# Side chain by side chain: a minibinder for a Chryseobacterium barrel protein

The target is an outer membrane beta-barrel domain-containing protein from the Chryseobacterium group. Every structure and binding effect described here is computed, not measured.

Target sequence: MKKILLASAIALFAGLNAQTTFGVKAGYALSKLNSSEGDFEFGGFEASLKSKSGFYIGGLVEHKFNNKFAVQGEVEYANLGGKAEVGIPGTGITLTEKMNLNRIVIPVSARYYATPELGIYAGPYVSFKTNNKAKFEVSGPNAGMVDPSGLKEGERYLEKELNDGLKSTDFGLFLGADYNVYKGLFVDARYSFGLTNMIKNPVDGETLKMNFFQLGIGYKFK

Starting binder: EKKKKIKKLIKAAKSNLILLRIILIGVKPLAKGFKDKDSPIYSALESAIKELEELMKAVKAAR

This is the structural model for those sequences.
């Protein structure tokens, strides 16, 4: 008699199939690179690291254990990174070096539904470099004295430094919340804390870590 | 004292070598894109680049 084994298999199969949801999400990303020393000043030069606007898009799989607890895995493509703003003494020119760190991000979260609509969550992520890009911008009273087309060689050199000098893999932690607005439509906010020193060959204890905020919308299919 | 300030700058720059490299990579091409190389502003830019190159050299020598 195998009635107990059959009933157990049916219950497990039914439970897994009824509680698994797929979805998509996309939105805005605001990212910043943080160095160990922060801002830098030399001979009138002022250099600081600033937040950069970007985007993300991805897919998700959620498995609910019950009405309160779930796990979710995601695969995202994200345009992350930061900016370096450099004030050049005596010139009235500020150079902005925009560093685009494009990544595949794989987060896994534990989720708690405080209400049927409101989920709060936390977990680890890992991310992998796809391509790093650089863009230069000039600003200030005398910015017009510089032809932006002359900066292309510098952008290529910075791209090389970003691709060769930074680690390909980053891991960290995140927390956030989402709210189901209507049927499968939800809004989402997340903050991620990079724990990896992204510098491939650091000197004298230097660190560079990335934090990023995400605000977006998505849809969970039923 | 001038020498004391230079030593302090070298120590800080060693702890931010990647940032110093990023700054230098960006500032030098600015000179190539400058429209009027006879202007006082271009002279200021070239002086600033020279100082930054000297700092990088000093940081490398101190390693």

This 63-residue minibinder has three helices. Helix 2 makes most of the contacts, lying against the target's strands and a helical stretch around Leu158. The loop after it meets the target's Met145 and Val146, while helix 3 rests on the target's Phe42, Phe45 and the loop around Ile88. Each candidate adds swaps to the reference, the best design so far.

1. V27Y and F34I. The binder's Val27 rests on the target's Phe45 and Ile88, and its Phe34 on Met145 and Val146. As modelled, this candidate should bind less tightly than the reference. Tyr27 adds a hydrogen bond to the target's Gly87 backbone, but Ile34 only grazes Met145 and neighboring Lys35 loses its hold there. A loosened binder loop may outweigh the gain.

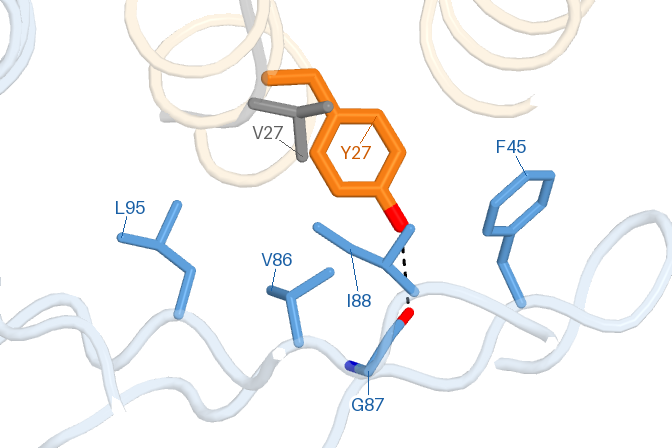
V27Y beside the target's Phe45, Gly87 and Ile88, with the old side chain gray, the new one orange and target residues blue. Here and below, any dashes link polar atoms that lie close in one sampled model; the text follows the consensus of the predictions, so the two can differ.

2. I23K, V27W, G33M and L55W. Ile23, Val27 and Leu55 cover the target's Phe40, Phe45 and Phe42 respectively, while Gly33 bonds backbone to backbone with its Asp147. The predicted result is much weaker binding. No reliable placement emerges; a charge and extra bulk on this greasy surface are plausible causes.

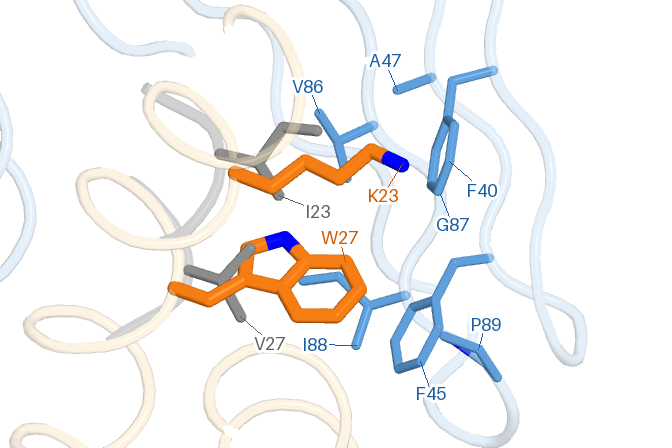
I23K and V27W near the target's Phe40, Phe45, Val86 and Ile88.

3. K14Y, I18P and L45N. Lys14 forms a salt bridge with the target's Asp204, Ile18 touches its Ile199 and hydrogen-bonds to Glu206, and Leu45 leans on its Ile88. Given these swaps, the binder is predicted to bind worse. The salt bridge goes, polar Asn45 hardly meets the target, and Pro18, lacking an amide hydrogen, loses the backbone bond. Any of these could contribute.

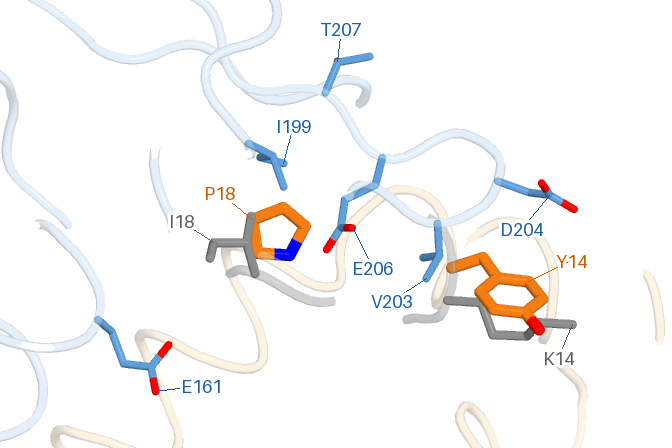
I18P and K14Y near the target's Ile199, Asp204 and Glu206.

4. I22P and G33S. Ile22 lies against the target's Leu158, and Gly33 pairs with its Asp147 backbone. Relative to the reference, this pair is expected to bind worse. Both contacts survive, but Ile18 loses its bond to the target's Glu206, perhaps because proline distorts helix 2 a turn away.

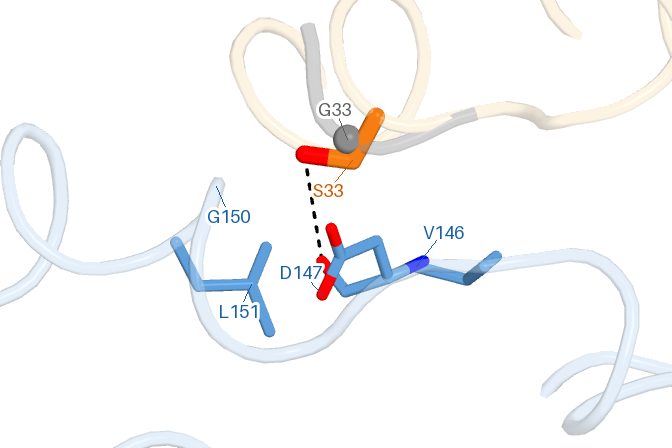
G33S beside the target's Asp147 and Gly150.

5. L30I and F34Y. Both original residues touch the target's Val146, and Phe34 also meets its Met145. The prediction: essentially no change in affinity. Ile30 adds the target's Leu95 and Val138, while Tyr34 trades Val146 for Ile93. These look like even exchanges among similar side chains, and the reference stays.

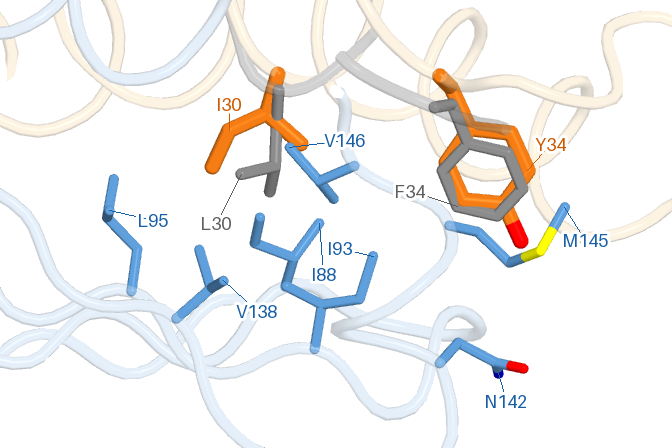
L30I and F34Y among the target's Ile93, Leu95, Met145 and Val146.

6. L30V and G33N. Leu30 touches the target's Val146, and Gly33 offers only its backbone to Asp147. This candidate is predicted to bind more tightly, and it becomes the reference. Val30 also reaches the target's Leu95. Asn33 keeps the backbone pairing and adds a hydrogen bond to the target's Gly150 backbone, which plausibly helps, though neither swap is tested alone.

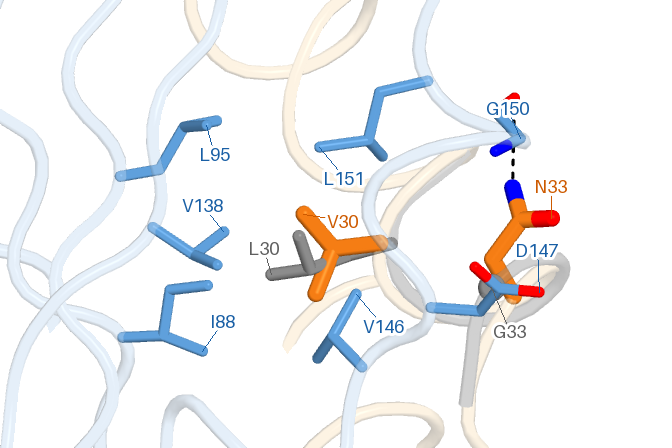
L30V and G33N near the target's Leu95, Val146, Asp147 and Gly150.

7. L20F, I25W, F34W and A48Y. Leu20 meets the target's Phe40, Ile25 its Tyr157 and Leu158, Phe34 its Met145, and Ala48 its Phe45 and Pro89. These swaps produce far weaker predicted binding. The larger rings find no new partners, Phe20 only brushes the target, and Val30 slips off the target's Val146. Crowding is a reasonable guess.

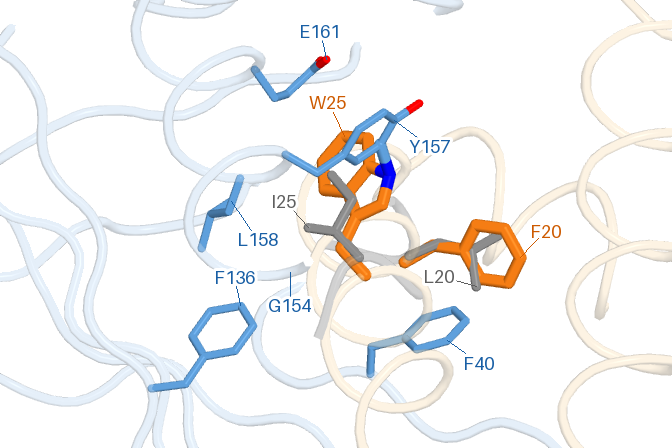
I25W and L20F beside the target's Phe40, Tyr157, Leu158 and Glu161.

8. S15T and K35W. Ser15 sits against the target's Ser36 and Glu37, while Lys35 hydrogen-bonds to the backbone of its Gly144 and Met145. With these, the binder is expected to bind much worse. The model cannot place it convincingly. Both swaps alter loops flanking helix 2, which may tolerate little reshaping.

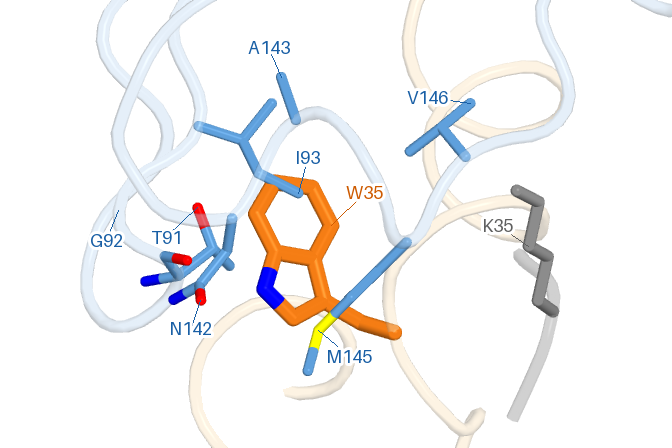
K35W laid onto the reference's pose, near the target's Ile93, Met145 and Val146.

9. L19I, R21V, N33T and A44G. Leu19 touches the target's Phe40, Ala47 and Leu49, Arg21 pairs with its Glu161, Asn33 bonds to its Gly150, and Ala44 meets its Gly90. Against the reference, this set is predicted to bind worse. Val21 and Gly44 lose steady contact, Ile19 lets go of Ala47, and Thr33 misses the Gly150 bond. Small losses seem to accumulate.

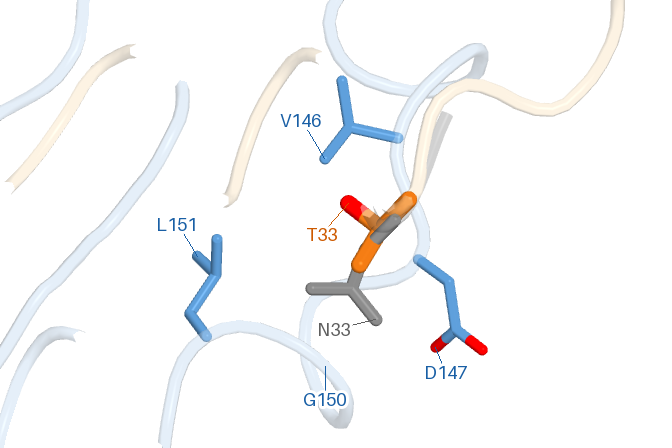
N33T beside the target's Asp147 and Gly150.

10. S15H, G26H and F34E. Ser15 adjoins the target's Glu37, Gly26 skims its Leu95, Glu97 and Phe136, and Phe34 covers its Ile93, Met145 and Val146. The forecast: a large loss in affinity. There is no dependable pose to inspect, but histidine may not fit the glycine's gap, and glutamate brings charge to a hydrophobic patch.

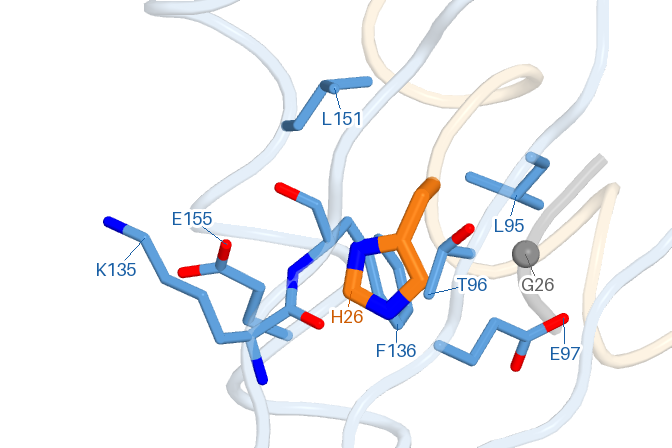
G26H laid onto the reference's pose, near the target's Leu95, Glu97 and Phe136.

11. K14W, A44R, L55F and R63V. Lys14 pairs with the target's Asp204, while Ala44, Leu55 and Arg63 touch its Gly90, Phe42 and Val203 respectively. As modelled, this candidate should bind less tightly. Arg44 gains a hydrogen bond to Gly90, but Trp14 cannot form the salt bridge, Val63 disengages, and Leu17 loses its backbone bond to the target's Glu206. That edge of the interface appears to loosen.

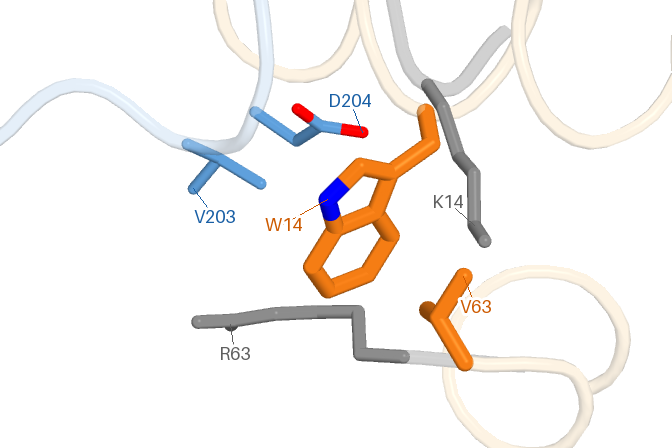
K14W and R63V beside the target's Val203 and Asp204.

12. I18F, L20I and P29G. Ile18 rests on the target's Ile199, Leu20 on its Phe40, and Pro29 on its Gly154. The predicted outcome is tighter binding, so these swaps join the reference. Phe18 keeps the Glu206 backbone bond and spreads onto the target's Gly165, Leu166 and Leu208, apparently filling spare hydrophobic space. Ile20 stays on Phe40. Gly29 makes little contact, but removing proline may relax the helix, where Gly26 now bonds to the target's Glu97.

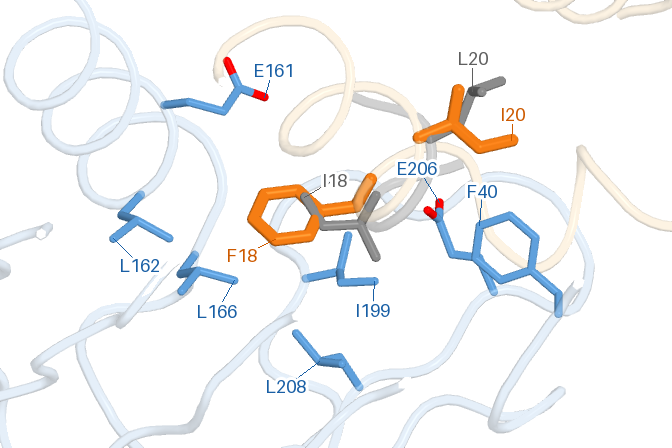
I18F and L20I near the target's Phe40, Leu166, Ile199 and Leu208.

13. F34S and K35F. Phe34 covers the target's Ile93, Met145 and Val146, and Lys35 bonds to its Gly144 and Met145 backbone. So altered, the binder is expected to bind worse. Phe35 takes over some packing and Ser34 bonds to the target's Asp147, but the hydrogen bonds from position 35 vanish, along with Asn33's backbone pairing. Moving the ring along seems to unseat the loop.

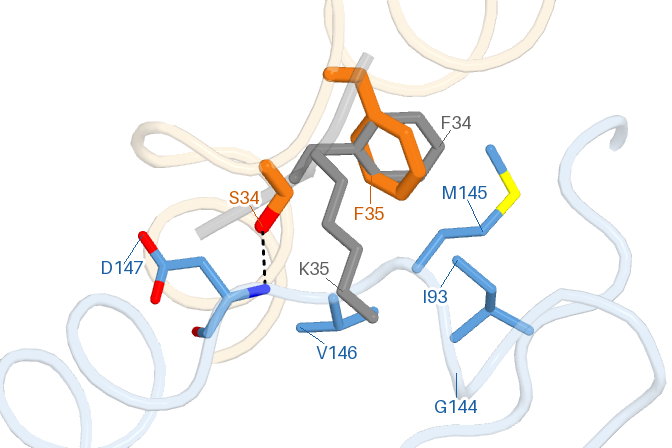
K35F and F34S near the target's Ile93, Gly144, Met145 and Asp147.

14. L17I, I25V and V30A. Leu17 touches the target's Val203, Ile25 its Tyr157, Leu158 and Glu161, and Val30 its Leu95 and Val146. Compared with the reference, this trio is predicted to bind worse. Ile17 keeps the old contacts, but Val25 no longer reaches Glu161 and Ala30 falls short of Leu95. The shorter side chains may leave the interface underfilled.

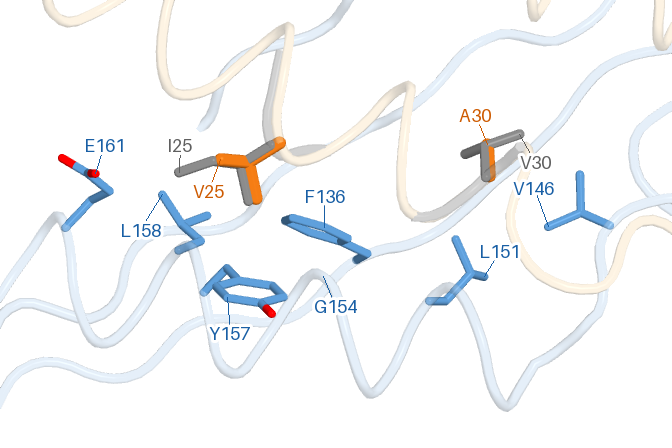
I25V and V30A near the target's Val146, Tyr157, Leu158 and Glu161.

15. L17V and R21K. Leu17 leans on the target's Val203 and bonds to its Glu206 through the backbone, while Arg21 forms a salt bridge with its Glu161. The prediction: about the same affinity, leaving the reference in place. Val17 preserves both contacts. Lys21 scarcely reaches Glu161, suggesting that this salt bridge is dispensable.

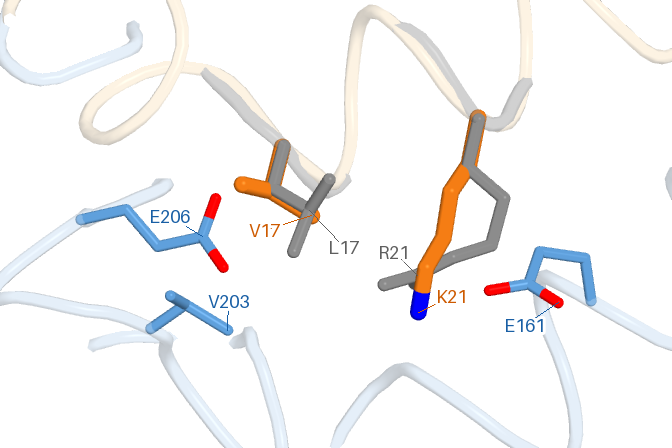
L17V and R21K beside the target's Glu161, Val203 and Glu206.

16. N16K, L17R, G29A and I41V. Asn16 touches the target's Glu37 and Phe40, Leu17 its Val203, and Ile41 its Thr91, Asn142 and Met145; Gly29 just skims its Leu151. This candidate is expected to bind more tightly, and it becomes the reference. Lys16 hydrogen-bonds to the target's Ser35 and Ala29 meets its Phe136, while Arg17 keeps the old contacts and Val41 gives up Asn142. Positive charge near the target's acidic loops may help, as may alanine's preference for helices.

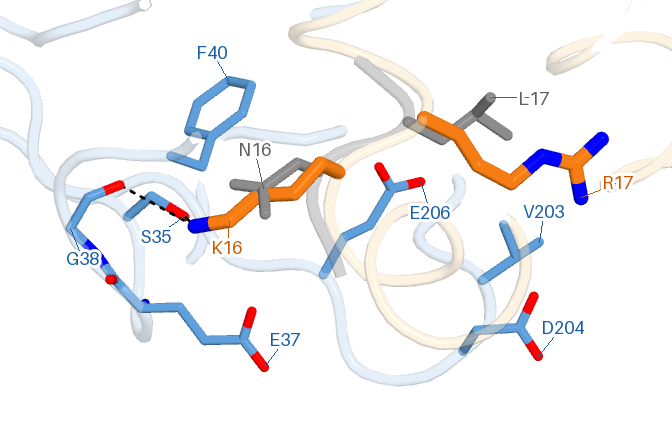
N16K and L17R near the target's Ser35, Glu37, Val203 and Glu206.

17. K16E, R17K, V27P and F34M. Lys16 engages the target's Ser35 and Glu37, Arg17 its Val203 and Glu206, Val27 its Phe45 and Ile88, and Phe34 its patch around Val146. These swaps produce much weaker predicted binding. Glu16 loses steady contact, possibly repelled by Glu37, and Lys17 drops the backbone bond. Pro27 leaves Ile88 and may bend the helix, while Met34 leaves Val146.

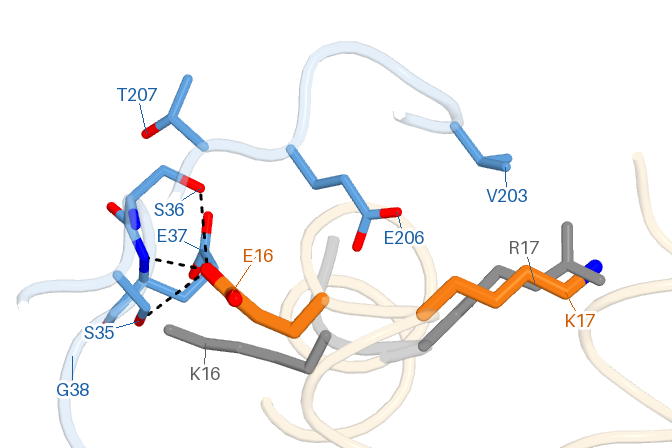
K16E and R17K near the target's Ser35, Glu37 and Glu206.

The best design is candidate 16, which carries N16K, L17R, I18F, L20I, P29A, L30V, G33N and I41V. It is predicted to bind far better than the start, with a confidently modelled interface.

Final binder: EKKKKIKKLIKAAKSKRFLIRIILIGVKAVAKNFKDKDSPVYSALESAIKELEELMKAVKAAR

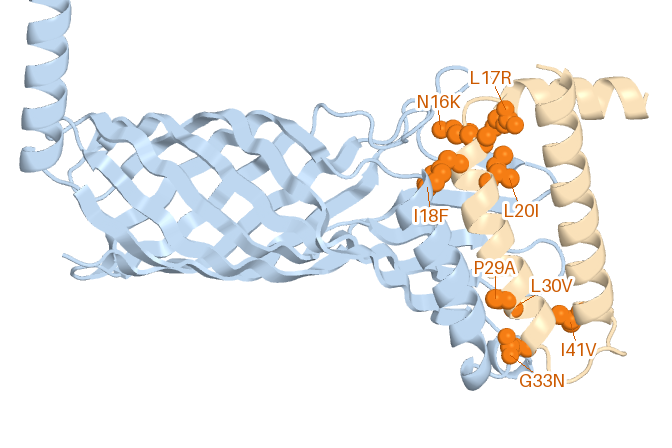
The final complex, with the target pale blue, the binder pale orange and side chains that differ from the start as orange spheres.

So what does this target want? Swaps always come in groups, so single-position preferences are inferences. The predictions favor a hydrophobic helix 2 with closely matched side chains: an aromatic at 18 against the target's Leu166, Ile199 and Leu208, medium aliphatics at 19, 22, 23, 25, 27 and 30, and small residues at 26 and 29. On helix 3, the binder's Leu45, Ala48, Leu52 and Leu55 supply nonpolar cover for the target's Ile88, Phe45 and Phe42.

Hydrogen bonds secure both ends of helix 2. At one end, the predictions favor basic residues at 14, 16 and 17, with the backbone of 17 and 18 bonded to the target's Glu206. At the other, they favor Asn33, phenylalanine or possibly tyrosine at 34, and Lys35, gripping the target from Gly144 to Gly150. They disfavor proline in helix 2, charge on the hydrophobic face, glutamate beside the target's Glu37, and large rings where smaller side chains already fit.